# Reading mutations in a minibinder against a DUF5666 protein

Target, a DUF5666 domain-containing protein from Myxococcaceae: MFMKKAAIGLGLAMLAVGGNAWAGFKQGFPVVIHTSVNAFGGDIGAIRNTADNMQFIQITFEGRVIGNNSVMFFVRDASGNSAMCSSSDPKILEAAHSITSDSAIMVYHDGAGSCNNVQVIATSVNPPKQP

Starting minibinder, 80 residues: DLEERLLKIGFSPEEVEEFMEDLKKYVEEYGASPKEIYKFLVKVITKLSKEEPADDPNFFEYMHKLMKLFQEVMEEIKSQ

The two are predicted to dock like this:
Amino acid sequence: MFMKKAAIGLGLAMLAVGGNAWAGFKQGFPVVIHTSVNAFGGDIGAIRNTADNMQFIQITFEGRVIGNNSVMFFVRDASGNSAMCSSSDPKILEAAHSITSDSAIMVYHDGAGSCNNVQVIATSVNPPKQP
Amino acid sequence: DLEERLLKIGFSPEEVEEFMEDLKKYVEEYGASPKEIYKFLVKVITKLSKEEPADDPNFFEYMHKLMKLFQEVMEEIKSQ
């Protein structure tokens, strides 16, 4: 009664392609940072279910009575590398407001601290938070 | 001015002095464009954040300080 599917779990390094992170049933993907294309992201639910204490995804909304509202994305991958960006663009804020604790996200930025594209992904392959 | 704002975030005088020295050396070699300063900040924040595991009770407060560091430095650079 062996599920040889365990060999697939090593696939991030062996596949050498980030797009394969979503291939399994009820699997999320880890925090990824793609410096060459100014992108980062991760599956919030999957990160809470990992045993490591290094990965995190944090989305901070700042609401202001005076000045502009903002959102900041701050992630750390399993190796401890960080990436971040912020935006006060109303379209970015609107997209980011849809993020839930089960969302996957992919964030693009200008390499100079401003977020310029945020994808919020609701997918049935992401597992819910587990106890 | 930037030093004062970093102290208000909660960094120690020693941490601020070290950061400002490193920033100065980076700017002397690579310039102060937003893209270069972003690269510098990512390196600094990566190094600092590696010391703080996610299950530490101080995790949120520490990452918030790093977030504020990023915001204050980028604001200063883009205002020039």
């Amino acid at each position: 009664m062996f599920m040889k599917k365990a060999a697939i779990g090593l696939g991030l390094a062996m596949l050498a392609v980030g797009g394969n992170a979503w291939a399994g049933f009820k699997q999320g993907f880890p925090v990824v940072i793609h410096t060459s294309v100014n992108a980062f992201g991760g599956d919030i639910g999957a990160i809470r279910n990992t045993a490591d204490n290094m990965q995190f995804i944090q989305i901070t909304f700042e609401g202001r009575v005076i000045g502009n509202n903002s959102v900041m994305f701050f992630v750390r991958d399993a190796s401890g590398n960080s990436a971040m960006c912020s935006s006060s663009d109303p379209k970015i804020l609107e997209a980011a407001h849809s993020i839930t604790s089960d969302s996957a996200i992919m964030v693009y930025h200008d390499g100079a601290g401003s977020c310029n594209n945020v994808q919020v992904i609701a997918t049935s392959v992401n597992p819910p938070k587990q106890p | 001015d930037l030093e004062e704002r970093l102290l208000k975030i909660g960094f120690s005088p020693e941490e601020v002095e070290e950061f400002m020295e490193d920033l100065k050396k980076y700017v002397e070699e690579y310039g102060a464009s937003p893209k270069e300063i972003y690269k510098f900040l990512v390196k600094v924040i990566t190094k600092l954040s590696k010391e703080e595991p996610a299950d530490d009770p101080n995790f949120f407060e520490y990452m918030h300080k790093l977030m504020k560091l990023f915001q204050e430095v980028m604001e200063e650079i883009k205002s020039q």

The site is a largely nonpolar face of the target's strands, including F56, M72, F74 and M84, bordered by loops. The binder meets it with helices 3 and 4 and the loop between them. All structures and binding outcomes here come from computer prediction, not measurement.

Each design mutates the reference, the best binder so far, which is initially the starting sequence. Mutations carry forward only when a design becomes the reference. Target residues are labelled as such; all others are the binder's.

## Design 1

Is Y38→W + F59→W + F60→Y something I'd regret ordering, binding-wise?

Prediction: Probably; binding gets worse.

On helix 3, Y38 hydrogen-bonds to the backbone of target M84 and lies against target H109 and G111–G113. Tryptophan loses that bond and the histidine contact. On helix 4, W59 gives up phenylalanine's packing against target F56, while position 60 stays peripheral. The binder shifts, perhaps to accommodate the larger rings.

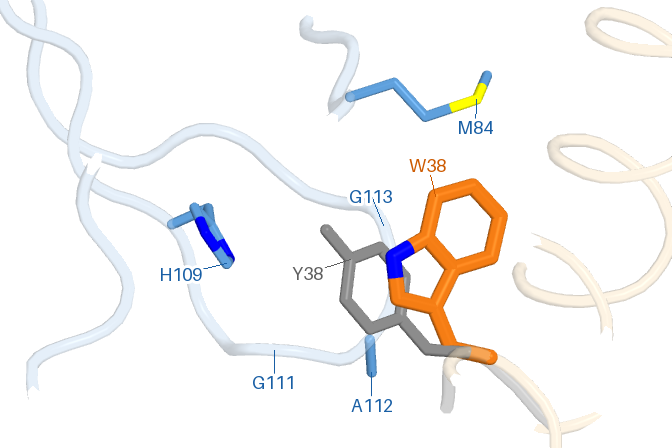
Y38→W beside target M84, H109 and G111–G113, with the old side chain gray, the new one orange and target residues blue. In every panel, a dashed line is a polar contact in that particular model; the text follows the consensus of the predictions, so the two can differ.

## Design 2

Suppose A54→G + D55→N + F70→A were introduced. What would happen to binding?

Prediction: It would likely weaken sharply.

No reliable binding mode emerges. In the reference, F70 on helix 4 rests on target M72, M84, C85 and G113, a patch alanine is probably too small to cover. In the loop, A54 contacts target N53 and D55 grazes it. Glycine may loosen this loop, but the effects cannot be separated.

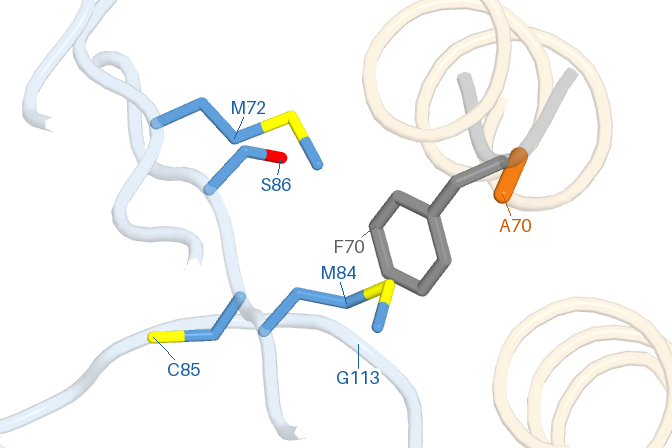
F70→A overlaid on the reference pose, near target M72, M84, C85, S86 and G113.

## Design 3

Is D55→A harmful or helpful to the complex?

Prediction: Harmful.

Alanine loses only a glancing contact with target N53, yet its neighbors suffer: P53 leaves that residue, and hydrogen bonds from S49 to target S82 and from E52 to target R76 disappear. The aspartate may help shape the binder's loop.

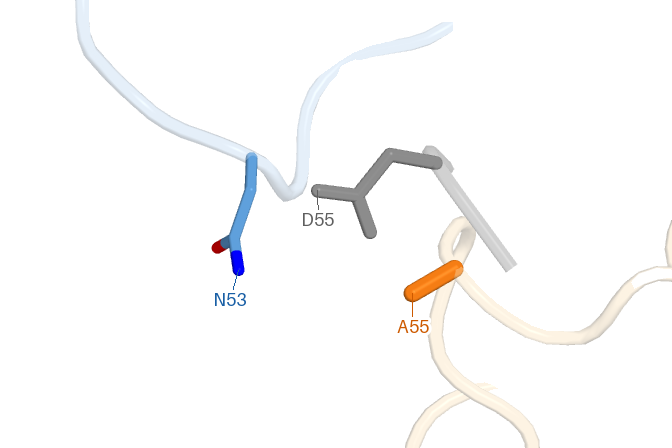
D55→A beside target N53.

## Design 4

Would I regret ordering Y38→F + E52→F + L66→V?

Prediction: Not really; binding is about the same, and the reference stays.

F38 lacks the hydroxyl that bonds to target M84 but keeps the ring packing. F52 still bonds to target R76 through its backbone, and V66, on helix 4, still meets target F74. The Y38 hydroxyl looks dispensable here, although a new bond from D55 to target N53 could be compensating.

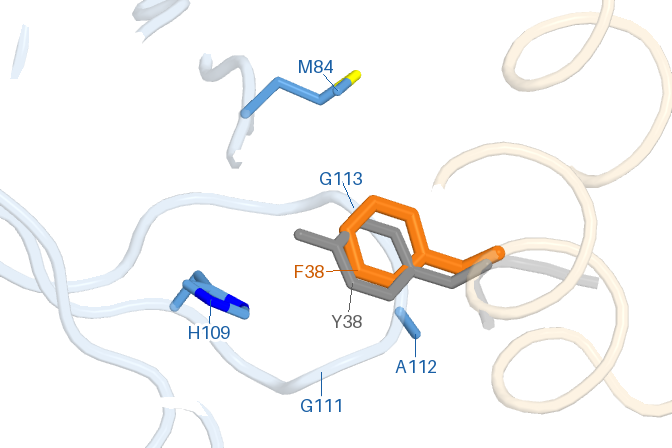
Y38→F beside target M84, H109 and G111–G113.

## Design 5

Suppose the binder carried Y38→W + T46→Q + D55→L. How would binding respond?

Prediction: It would probably fall steeply.

W38 again loses target H109 and the bond to target M84. On helix 3, T46 hydrogen-bonds to the backbone of target S82, whereas the longer glutamine merely leans on that residue. L55 only brushes target R76. The binder moves, and P53 and A54 lose contacts with target N53. Any of these mutations could contribute.

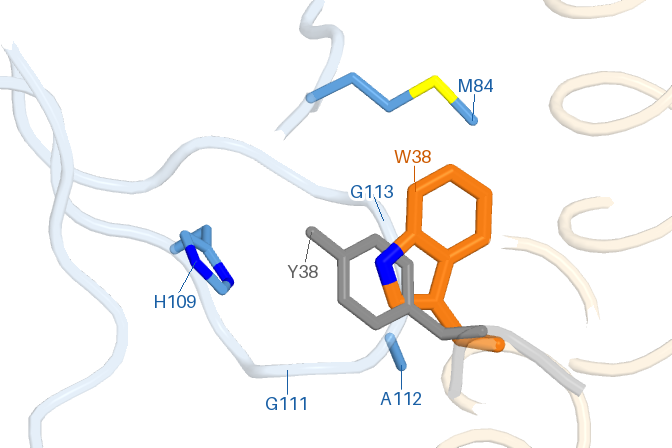
Y38→W with target M84, H109 and G111–G113.

## Design 6

Does K50→W + E52→W + Q71→M harm or help the complex?

Prediction: It does considerable harm.

W50, on helix 3, keeps lysine's packing on target G80 and adds a backbone bond there. M71, on helix 4, trades target M72 for M84–S86 and G113. But W52 loses target R76, and in the shifted pose T46 and S49 lose their bonds to target S82. The new contacts seem poor compensation.

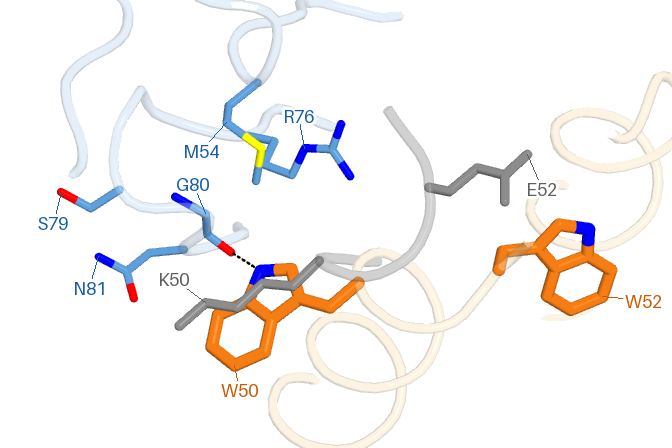
K50→W + E52→W near target M54, R76 and S79–N81.

## Design 7

Is E52→N + P53→V + F70→V an order I'd regret?

Prediction: Probably; binding gets much worse.

The mutated loop residues let go of target R76 and N53, and removing proline may make the loop floppier. V70 reaches only target M84, leaving the rest of phenylalanine's patch. The binder also shifts, bringing K68 near the like-charged target R64.

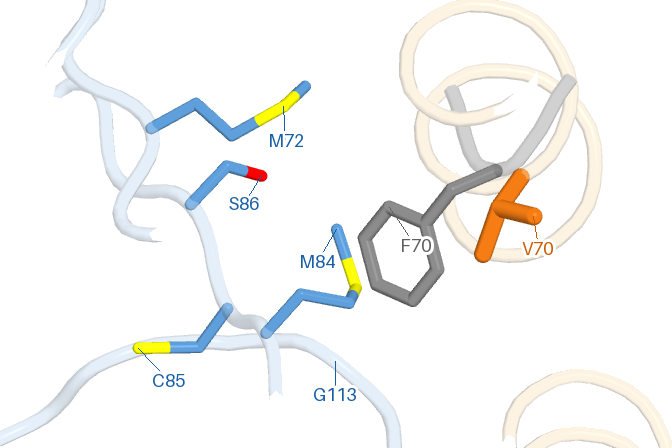
F70→V near target M72, M84, C85, S86 and G113.

## Design 8

Suppose K50→Q were introduced alone. What would happen to binding?

Prediction: It would likely be far weaker.

Glutamine keeps the packing on target G80 and gains a hydrogen bond to its backbone. However, the binder repositions, and loop residues 52–54 lose contacts with target R76 and N53. A local gain can accompany a poorer overall fit; the contacts do not reveal what drives the move.

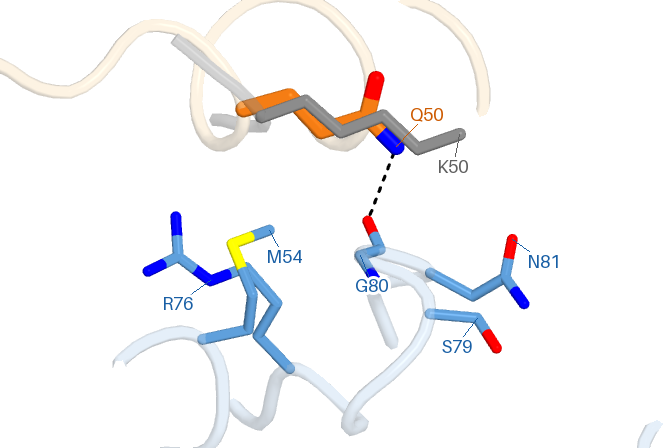
K50→Q near target M54, R76 and S79–N81.

## Design 9

Is K35→F + F59→L + F60→W harmful or helpful?

Prediction: Very harmful.

The binder finds no convincing placement. K35, on helix 3, bonds to the backbone of target D110, which phenylalanine's side chain cannot do. Leucine removes the ring facing target F56, and tryptophan adds bulk near target Q58. Which matters most is unresolved.

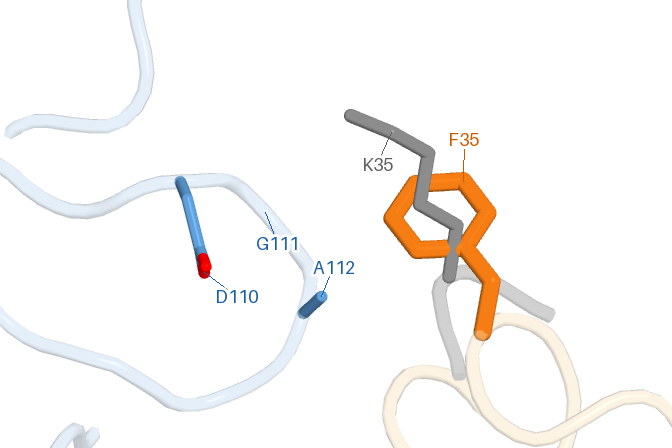
K35→F overlaid on the reference pose, beside target D110–A112.

## Design 10

Binding-wise, would I regret ordering T46→V?

Prediction: Probably; binding deteriorates badly.

Valine is nearly threonine's size but has a methyl in place of the hydroxyl, and this swap alone leaves no dependable pose. The hydrogen bond to the backbone of target S82 therefore looks important, consistent with its loss in the glutamine design.

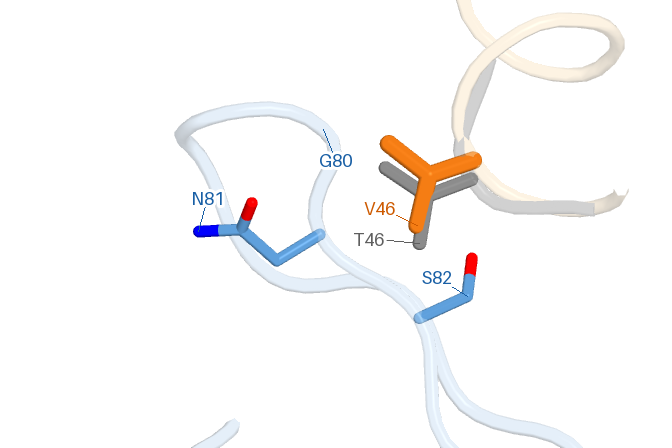
T46→V near target G80–S82.

## Design 11

Suppose A54→R were introduced. What would binding do?

Prediction: It would likely improve, making this the new reference.

Arginine keeps alanine's backbone bond and packing with target N53. It also reaches the backbones of target I47, T50, D52 and Q55, plus the T50 side chain. Its long arm and guanidinium donors appear well suited to this cluster of oxygens. Neighboring D55 now bonds to target N53 too.

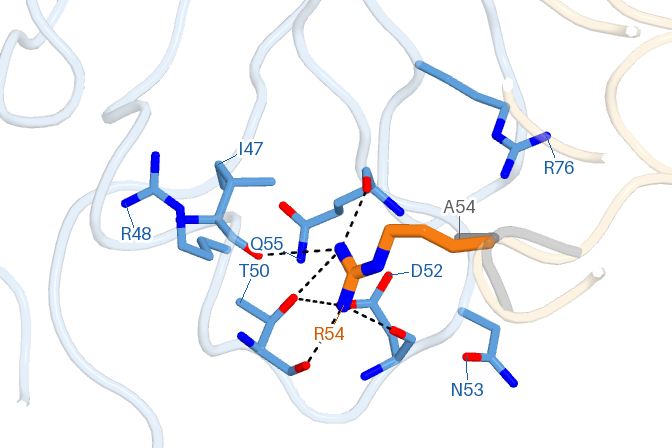
A54→R, with the old binder overlaid on the new pose, among target I47, R48, T50, D52, N53, Q55 and R76.

## Design 12

Is K8→A + K50→R + D55→S helpful or harmful to the complex?

Prediction: Strongly harmful.

Position 8, on helix 1, has no lasting target contact either way. R50 adds bonds to target N81 and the S79 backbone, but S55 loses target N53. The binder shifts, E52 and P53 lose their holds, and R54 loses its bond to target I47.

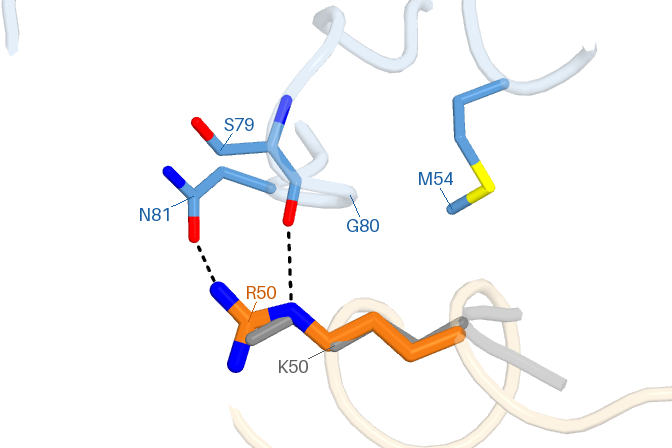
K50→R near target M54 and S79–N81.

## Design 13

Would F11→Y + Y38→N + M67→N be a regrettable order?

Prediction: Probably; binding gets far worse.

No trustworthy pose results. In the reference, loop residue F11 touches target F2, and M67 on helix 4 packs against target T60 and M72. Small, polar asparagines probably replace neither that packing nor the Y38 ring, though no mutation is tested alone.

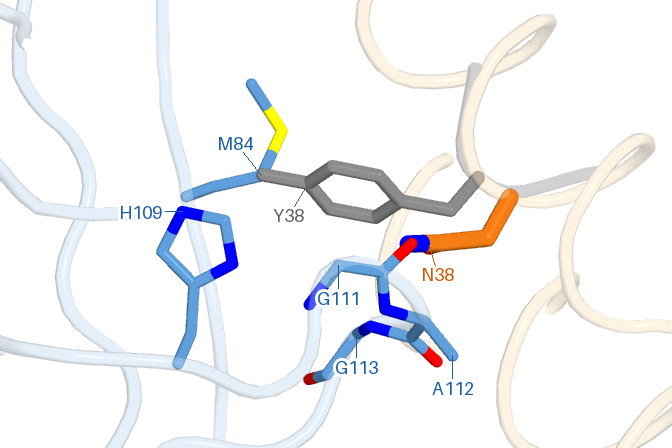
Y38→N overlaid on the reference pose, near target M84, H109 and G111–G113.

## Design 14

Suppose D22→E + L48→V + E52→L were introduced. How would binding change?

Prediction: It would probably weaken greatly.

Position 22, on helix 2, loses a faint touch on target M1, and position 48, on helix 3, leaves target F2. L52 loses glutamate's salt bridge to target K5 and backbone bond to target R76 as the binder shifts. Since design 4 tolerates F52, lost charge may not be the explanation.

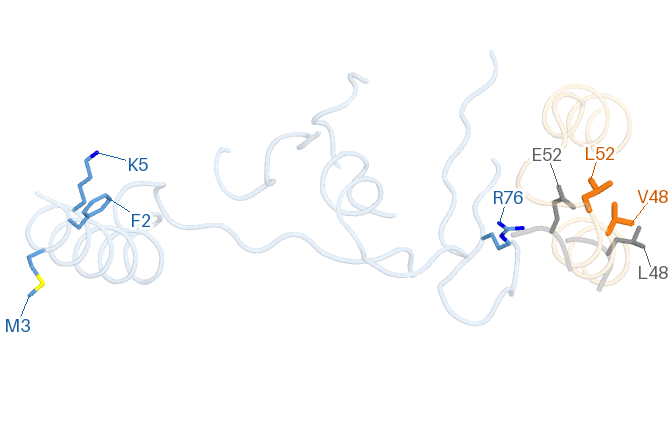
E52→L + L48→V near target F2, M3, K5 and R76.

## Design 15

Is K50→R by itself harmful or helpful?

Prediction: Harmful, by a wide margin.

Arginine keeps lysine's packing on target G80 and adds bonds to target S79 and N81. Yet the binder moves, separating S49, E52 and P53 from target S82, R76 and N53, respectively. Positive charge is retained, so charge alone cannot explain this position's sensitivity.

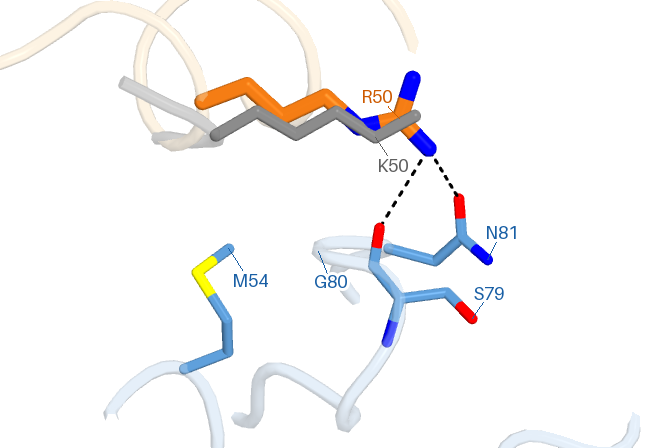
K50→R beside target M54 and S79–N81.

## Design 16

Is K50→R + H64→N + Q71→L something I'd regret ordering?

Prediction: No; binding improves, and this becomes the reference.

R50 makes the same bonds as in design 15, now without displacing the binder. On helix 4, N64 bonds to target Q58, where histidine has no stable contact. L71 exchanges glutamine's bond to target E62 for nonpolar packing on target M72. One or both helix mutations may steady the pose enough to accommodate arginine.

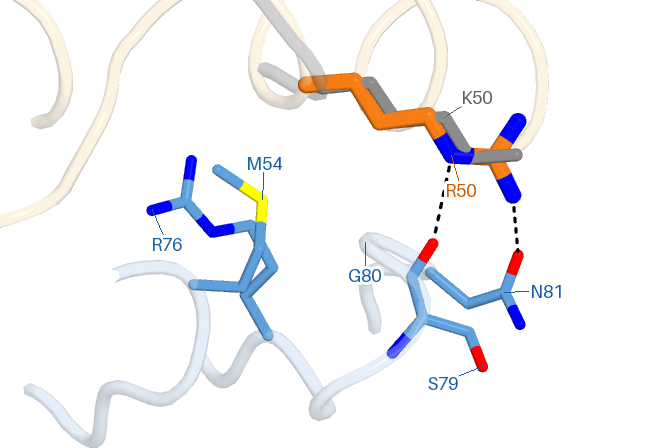
K50→R near target M54, R76 and S79–N81.

## The best design

Design 16 carries K50→R + A54→R + H64→N + Q71→L. It has a confidently modelled interface and far better predicted binding than the start.

Final sequence: DLEERLLKIGFSPEEVEEFMEDLKKYVEEYGASPKEIYKFLVKVITKLSREEPRDDPNFFEYMNKLMKLFLEVMEEIKSQ

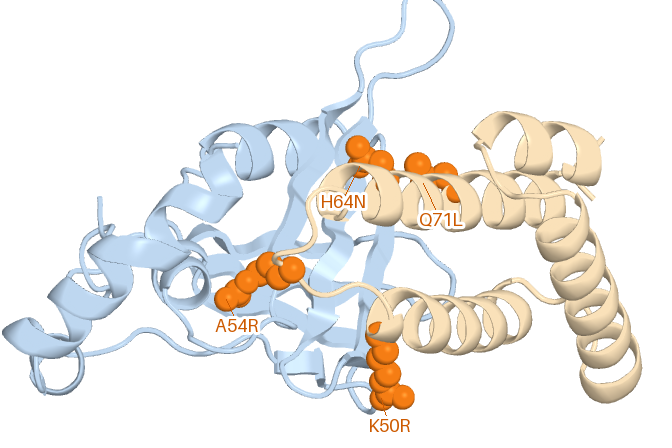
The final complex, with the target pale blue, the binder pale orange and side chains that differ from the start as orange spheres.

## What this target wants

The predictions favor nonpolar coverage of the target's strands by I45, F59, M63, L66, M67, F70 and L71, with a tyrosine or phenylalanine ring at 38. Designs with tryptophan at 38 or 59, or smaller residues at 70, fare worse, though always alongside other mutations.

Around that core, they favor well-placed polar groups: the T46 hydroxyl against target S82, R54 among the target's backbone oxygens, and D55 in the binder's loop. Single mutations support each. R50 is favored only in company with N64 and L71.

The predictions discourage removing the T46 hydroxyl, changing K50 alone, or gaining local contacts while pulling the binder's loop off target N53 and R76.